# Side-chain swaps in a nanobody against a MarR family regulator

The starting design was a 125-residue nanobody set against a MarR family transcriptional regulator from Pseudomonadota, possibly just one domain of that protein.

Target sequence: MSEHFGFYVSDIGRLMRKHFDAATRDIGVTGPQWRLLFTLHRQPGINQGQLADRLEVEPITTCRMVDRLEQAGLVERRRDPADRRAWQIFITDAALPLIEELREIAHLKLAEAVAGFTPEEVDTLTQMLARLRDNLLEDPAPFLKAQKHG

Starting nanobody: QVQLVETGGGLVQTGGSLRLSCKASGRTRGVYFIGWFRQAPGKERDFVAKIATLADKTTYADSVKGRFTISRDNASNMVYLLMNNLKPEDTAVYYCAAARGLYGDGYEASAYDYWGQGTQVTVSS

Structure prediction before any mutation:
């Protein structure tokens, strides 16, 4: 039954994004915009291609979002010192209060999602999800490893 | 809901100056751009200037650069448009507009969700 947990992970992700959109409507920020800002905050200097890969969206969609955030003064582009044809993308100081407000909203929605769980159940869930993520980051599935790292 | 009230319009001679004010009130949380548009008789509303509320980044239409200055007082939710060296072609109804959400392209009227009633500016020769 291992294929069923992958469906739940995907569906839970979709449901959480739906709830985030509803919760952030008052401050005019969508889930995709929040994820982009959070990604830039956690990984400063990511380039646009890496950002698109991380967000799993088309490069043109990412470009539009970055352009719009740059016009709002919330992100800026800098020339990549390691690759002069690439731009590194950074959040600005003006974005930090907004990112904190969004993080507080996200924490509230997460607390609602685990309502009725004991603290021990939340800890166990967190540990298991972290193990799953670590397997995907450090030790890709065998069929993916054989061809790309050789 | 956001309410926008413009003041400061009037009649002025060519070369003169005028300062428009826009008071924003109501649920202004989530308003990330405030701008000015103008509409001459028989024309569409044209972009004049905008200010991004989180970073105070300003943008101007080419036709007003160097003559107009947009500014904001965050504490009072006031946005100002200082118009210097006015010309007869600046004659129009000026509208304050506010955009919810992080939409960076606010050059088009369709990007703005809330509008004031407008204030008339007339520049005589």
């Amino acid at each position: 039954m291992s294929e069923h947990f992958g469906f739940y992970v995907s569906d839970i992700g979709r449901l959480m994004r739906k709830h985030f959109d509803a919760a952030t409507r008052d401050i005019g920020v969508t889930g995709p915009q929040w994820r982009l800002l959070f990604t830039l905050h956690r990984q400063p200097g990511i380039n646009q291609g890496q950002l698109a890969d991380r967000l799993e969206v088309e490069p043109i969609t990412t470009c539009r979002m970055v352009d719009r955030l740059e016009q709002a003064g919330l992100v800026e582009r800098r020339r990549d010192p390691a690759d002069r044809r690439a731009w590194q993308i950074f959040i600005t100081d003006a974005a930090l209060p907004l990112i904190e407000e969004l993080r507080e909203i996200a924490h509230l929605k997460l607390a609602e999602a685990v309502a009725g769980f004991t603290p021990e159940e939340v800890d166990t869930l967190t540990q298991m999800l972290a193990r799953l993520r670590d397997n995907l980051l450090e030790d890709p599935a065998p069929f993916l490893k054989a061809q790309k790292h050789g | 809901q956001v309410q926008l009230v413009e003041t400061g319009g009037g009649l002025v001679q060519t070369g003169g100056s005028l300062r428009l004010s826009c008071k924003a009130s109501g649920r202004t949380r989530g308003v990330y751009f405030i701008g000015w548009f103008r509409q001459a008789p028989g024309k569409e509303r044209d972009f004049v200037a905008k200010i991004a509320t989180l970073a105070d980044k300003t943008t101007y239409a080419d036709s007003v650069k160097g003559r107009f200055t947009i500014s904001r007082d965050n504490a009072s939710n006031m946005v100002y448009l200082l118009m210097n060296n006015l010309k007869p072609e600046d004659t129009a109804v000026y509208y304050c507009a506010a955009a919810r959400g992080l939409y960076g392209d606010g050059y088009e009227a369709s990007a703005y969700d809330y509008w004031g009633q407008g204030t008339q500016v007339t520049v005589s020769s």

All structures and binding effects here are model predictions, and experiments might show something different. Numbering runs sequentially along each chain and follows no antibody scheme.

All three of the binder's variable loops reached the target. In CDR1, R29 and Y32 lay against target I27, R29 formed a salt bridge with target E101, and F33 rested on target Q71 and A72. CDR2 ran along target residues E70 to L74 and extended to L98. In CDR3, R100 hydrogen-bonded to the backbone of target R25 and D26, while L102 sat against target Q33, L69 and L74.

Each variant was built from the best design so far and compared with it. Swaps were carried forward only where stated.

## G to Y at position 101

Binder G101, in CDR3, only grazed target G28. The tyrosine variant was predicted to be the weaker binder. Its ring lay against G28, but binder R29 lost touch with target I27, and binder Y32 with target V29. Glycine allows backbone shapes that other residues resist, so adding a side chain may have strained the loop.

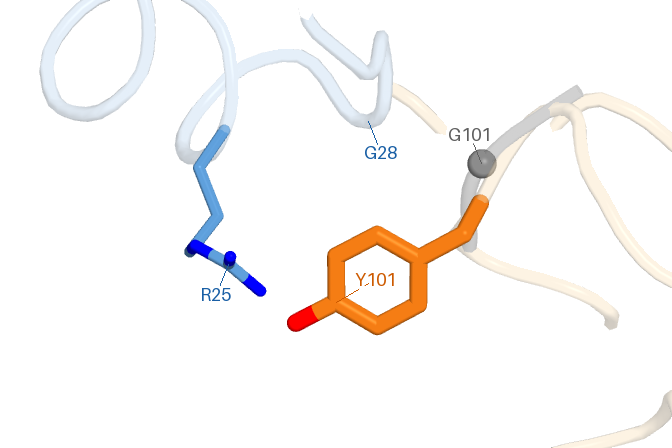
G to Y at position 101 near target R25 and G28, with the old side chain in gray, the new one in orange and target residues in blue. Each close-up shows one of several predicted models, with close polar atoms joined by dashes; a bond that most other predictions lack is treated as absent in the text.

## Y to N at position 107

Binder Y107, further along CDR3, brushed target Q71. Asparagine there was predicted to be neutral for binding. It made no lasting target contact, which suggests that the ring had contributed little.

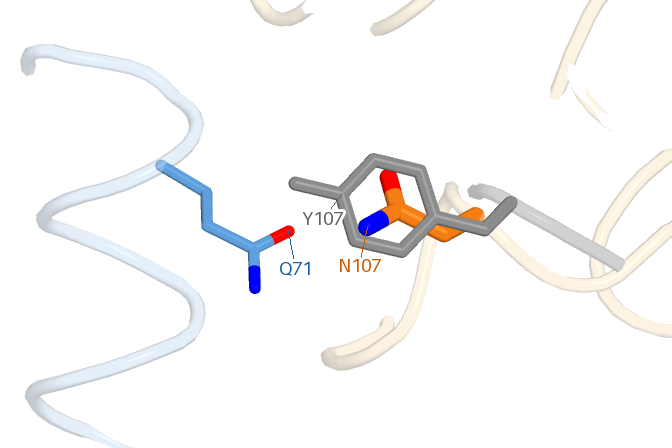
Y to N at position 107, with target Q71.

## K to E at position 57 and D to H at position 105

Binder K57, in CDR2, hydrogen-bonded to the backbone of target E70, while D105, in CDR3, had no stable contact. The sequence with both swaps bound more loosely in the model. E57 only skimmed target Q71, and H105 target R68. Glutamate cannot donate lysine's hydrogen bond and might be repelled by E70, though either swap could have been responsible.

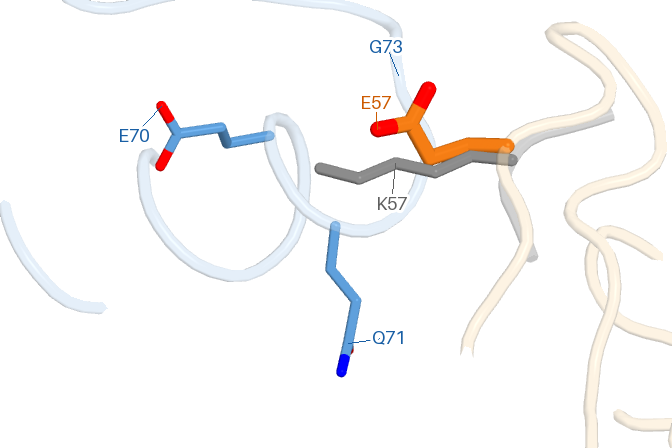
K to E at position 57, with target E70, Q71 and G73.

## L to R at position 54 and A to L at position 99

Binder L54, in CDR2, rested on target L74 and L98, while A99, in CDR3, made no consistent contact. With these swaps, predicted binding went up, and both were carried forward.

R54 kept the contact with L98 and added a salt bridge to target E101. Arginine plausibly suits this spot because its hydrocarbon stem can cover a leucine while its charged tip reaches an acid. Binder Y107 also settled against target Q71. L99 stayed off the target, but an indirect contribution could not be excluded.

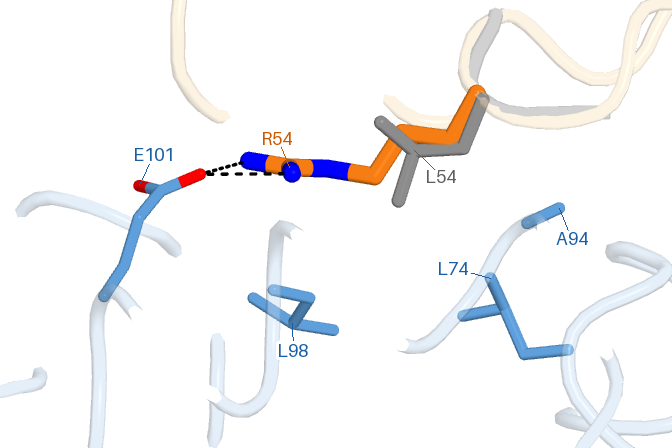
L to R at position 54, with target L74, A94, L98 and E101.

## Y to D at position 103

Binder Y103, in CDR3, hydrogen-bonded through its backbone to target R68. The aspartate variant's computed affinity improved over the best design so far, and the swap was kept.

D103 preserved that bond and added one to target Q33, although binder L102 lost its backbone bonds to target G28 and Q33. A short hydrogen-bond acceptor seems to fit beside the glutamine, and its negative charge may complement nearby target arginines.

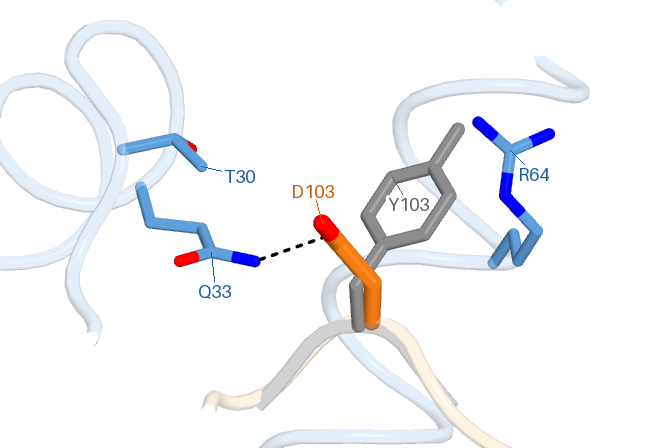
Y to D at position 103, with target T30, Q33 and R64.

## G to S at position 101 and Y to S at position 107

Binder G101 still grazed target G28, and Y107 now rested on target Q71. The double-serine variant was expected to be the weaker binder. S101 hardly met G28, S107 left the target, and binder D103 lost its bond to target Q33. CDR3 appeared to have shifted, but this variant alone could not show which swap mattered.

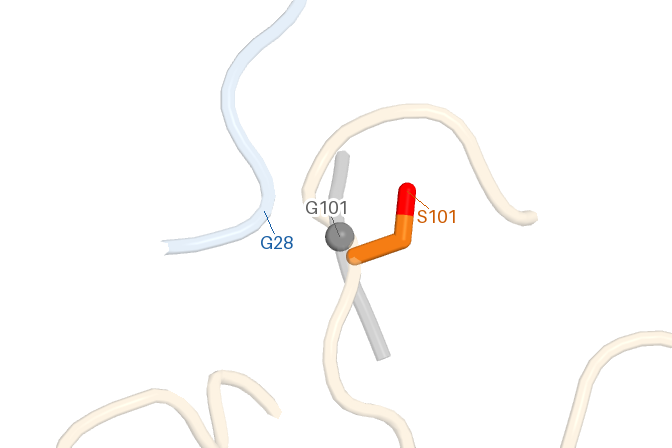
G to S at position 101, with target G28.

## L to Q at position 102

Binder L102 nestled against target L69 and L74. Glutamine was predicted to be severely detrimental to binding. Q102 lay against target G28 and T30 instead, and neighboring binder D103 lost its bonds to target Q33 and R68. Burying a polar amide among leucines is costly, so the likely explanation is that the loop lost a hydrophobic anchor.

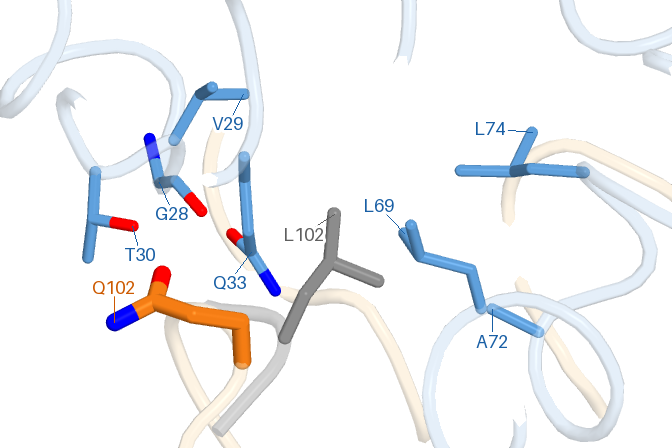
L to Q at position 102, with target G28, V29, T30, Q33, L69, A72 and L74.

## Y to S at position 107

This variant changed only binder Y107, which lay on target Q71. The serine sequence bound with about the same modelled tightness. S107 made no lasting contact, and binder D105 let go of target R68 and Q71, apparently at little cost. That pointed to position 101 as the likelier source of the double-serine decline.

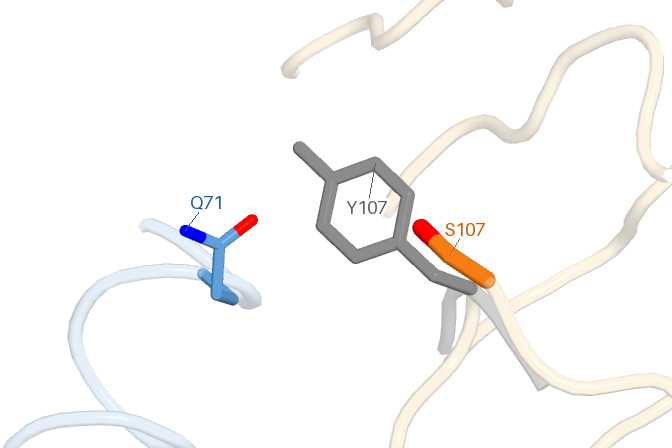
Y to S at position 107, with target Q71.

## Y to Q at position 107

Glutamine next replaced the same binder ring beside target Q71. Predicted binding stayed put. Q107 did not engage the target, and binder D105 again lost its contacts, while binder K50 gained a hydrogen bond to Q71. This edge of the interface seemed to accept several arrangements.

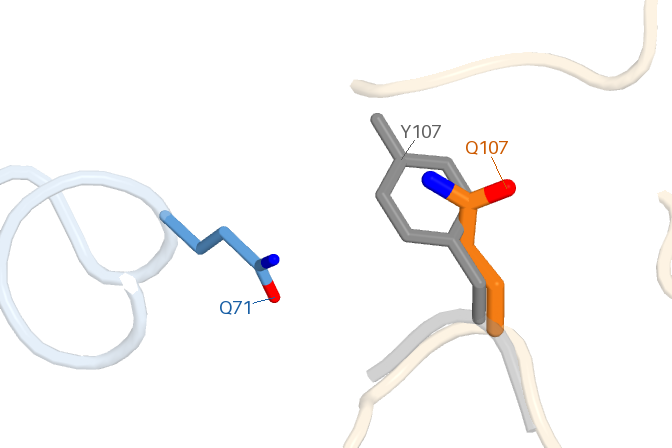
Y to Q at position 107, with target Q71.

## Y to F at position 32

Binder Y32, in CDR1, touched target I27 and G28 and hydrogen-bonded to the I27 backbone. In silico, the phenylalanine variant's affinity was on par with the best design so far. F32 lacked that bond but lay against target G28, V29, L74 and L98. The added hydrophobic contact may have offset the missing hydroxyl.

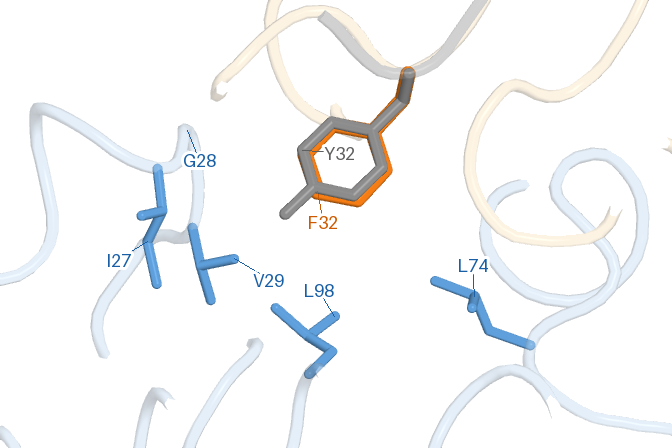
Y to F at position 32, with target I27, G28, V29, L74 and L98.

## A to F at position 52 and K to Q at position 57

In the binder's CDR2, A52 sat against target A72, and K57 bonded to the backbone of target E70. This variant was predicted to be a far weaker binder. F52 met target L74 and Q57 met target A94, while binder F33 and K50 came away from target Q71. A bulky ring in an alanine's space could have displaced the binder, but the lost lysine bond may also have mattered.

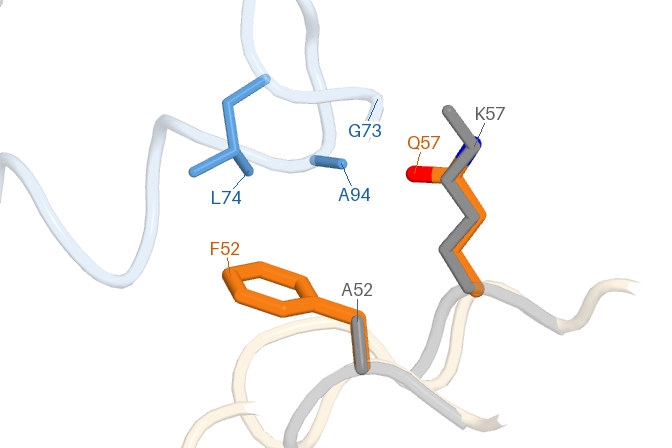
A to F at position 52 and K to Q at position 57, with the old binder laid onto the new pose and target G73, L74 and A94 drawn.

## R to H at position 27 and A to N at position 55

Binder R27, in CDR1, formed a salt bridge with target D26, and A55, in CDR2, lay against target G73. Together the swaps were predicted to be detrimental to binding. H27 only brushed D26, N55 had glancing contacts around G73, and binder K57 lost its bond to target E70. Either the missing charge or a poorer CDR2 fit could explain the decline.

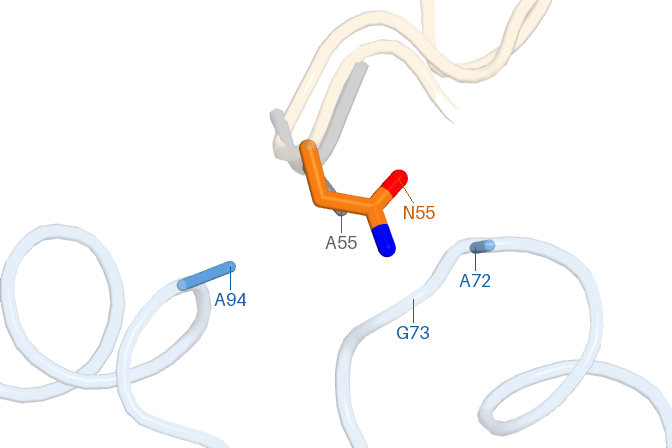
A to N at position 55, with target A72, G73 and A94.

## Y to R at position 32 and Y to F at position 107

Binder Y32 lay on target I27 and G28, and Y107 on target Q71. The sequence with both swaps bound much more loosely in the model. R32 kept the hydrogen bond to the I27 backbone but lost the ring's snug fit, while F107 still touched Q71. Given the earlier tolerance at 107, a charge near hydrophobic target residues was the likelier problem, though it was not tested alone.

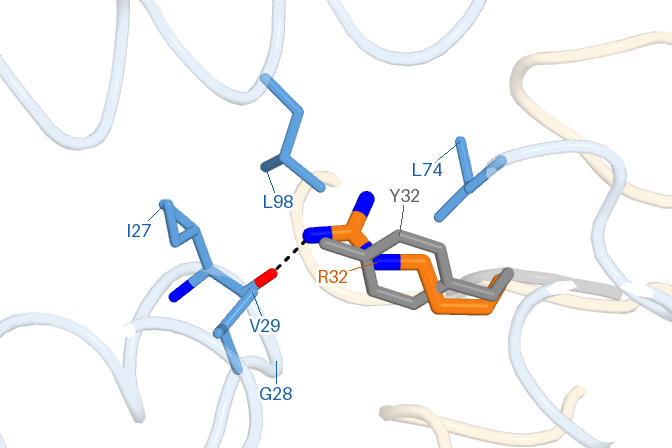
Y to R at position 32, with target I27, G28, V29, L74 and L98.

## Y to I at position 32 and K to H at position 57

Binder Y32 and K57 hydrogen-bonded to the target backbone at I27 and E70, respectively. With both replaced, predicted binding went down sharply. I32 made only faint contacts, and H57 bonded to the backbone of target Q71 instead. Binder D103 and G104 also lost bonds to the target. A short, branched side chain may not fill a ring's space, but the two effects could not be separated.

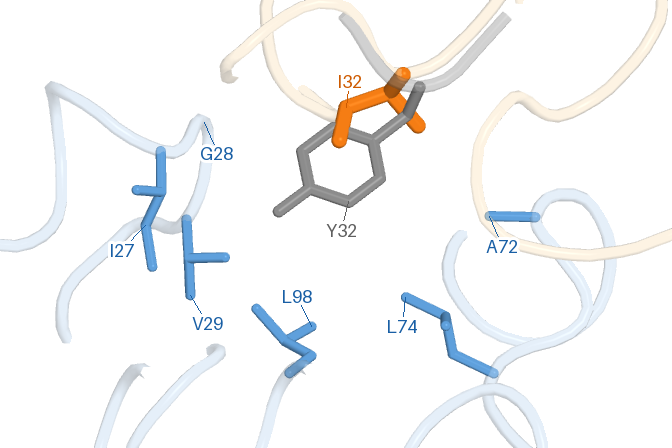
Y to I at position 32, with target I27, G28, V29, A72, L74 and L98.

## R to K at position 27

Binder R27 was paired with target D26. The lysine variant's computed affinity matched that of the best design so far. K27 kept the positive charge but made no lasting contact, so the salt bridge itself appeared dispensable.

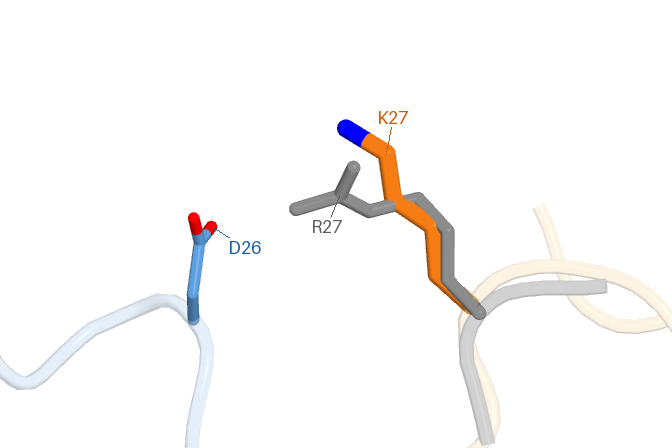
R to K at position 27, with target D26.

## R to H at position 29

Binder R29, in CDR1, rested on target I27 and formed a salt bridge with target E101. The histidine variant was predicted to be neither stronger nor weaker. H29 still touched I27 and hydrogen-bonded to E101, so it probably covered both roles without needing a full charge.

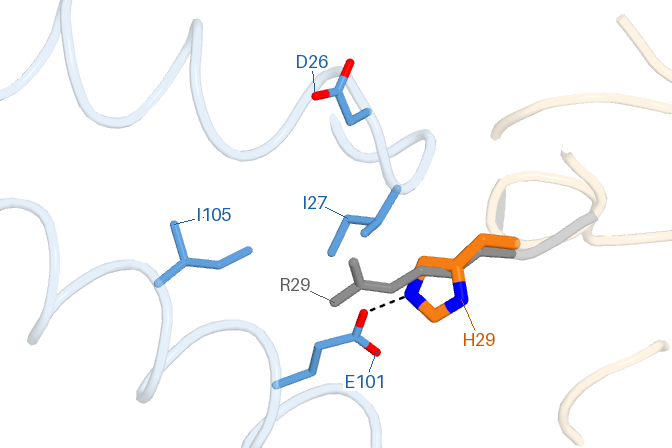
R to H at position 29, with target D26, I27, E101 and I105.

## L to M at position 102 and D to L at position 105

Binder L102 contacted target L69 and L74, while D105 touched target R68 and hydrogen-bonded to Q71. The pair was expected to be neutral for binding. M102 retained both leucine contacts and also reached target Q33 and A72. L105 lay along target D67, R68 and Q71. Methionine plausibly preserved the hydrophobic anchor, although opposing effects of the swaps could have cancelled.

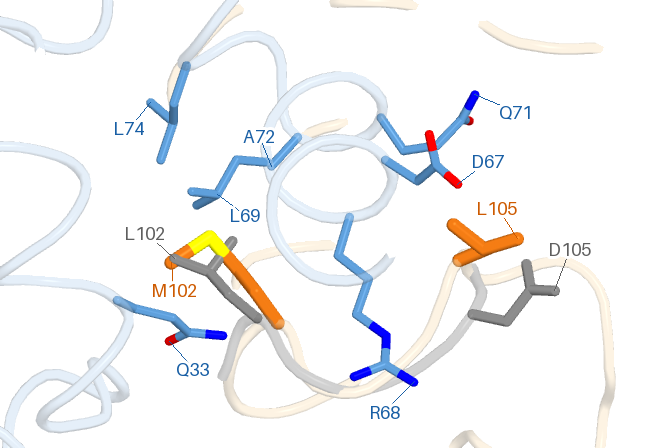
L to M at position 102 and D to L at position 105, with target Q33, D67, R68, L69, Q71, A72 and L74.

## G to N at position 101

Binder G101 made only its faint contact with target G28. The asparagine sequence was modelled to bind more loosely. N101 pressed against G28, but binder L102 came away from target L69 and L74. Considering tyrosine and serine too, side chains here seemed to disturb the interface whatever their size.

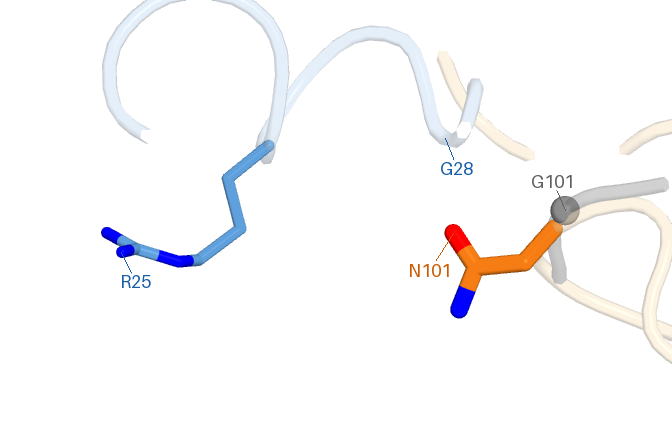
G to N at position 101, with target R25 and G28.

## The final design and what the target wants

The best design overall carried L to R at position 54, A to L at position 99 and Y to D at position 103. It was predicted to bind far better than the start, with a confidently modelled interface.

Final nanobody: QVQLVETGGGLVQTGGSLRLSCKASGRTRGVYFIGWFRQAPGKERDFVAKIATRADKTTYADSVKGRFTISRDNASNMVYLLMNNLKPEDTAVYYCAALRGLDGDGYEASAYDYWGQGTQVTVSS

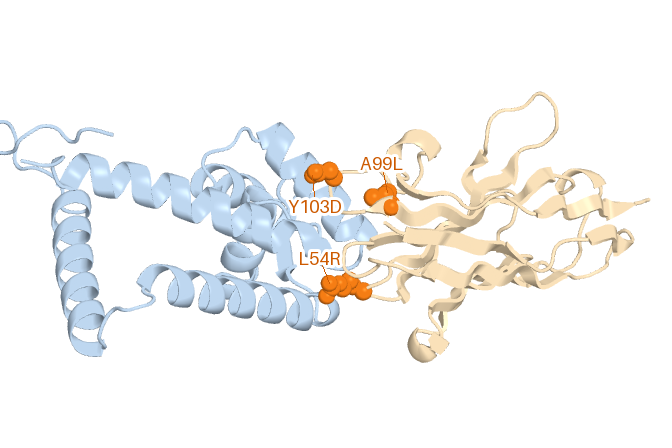
The final complex, with the target in pale blue, the binder in pale orange and the side chains that differ from the start as orange spheres.

The predictions favor a CDR3 with glycine at 101, a flexible hydrophobic side chain at 102 against target L69 and L74, and aspartate at 103 beside target Q33. In CDR1 they favor an aromatic ring at 32, near target G28. In CDR2 they favor arginine at 54, spanning target L98 and E101, although it was only tested alongside leucine at 99. They also lean toward keeping alanine at 52 and 55 and lysine at 57, on evidence from paired swaps.

Binder position 107 tolerated several polar residues, 27 accepted lysine and 29 accepted histidine. The changes the predictions most clearly discourage are a side chain at 101 and a polar group at 102, with loss of the ring at 32 also suspect.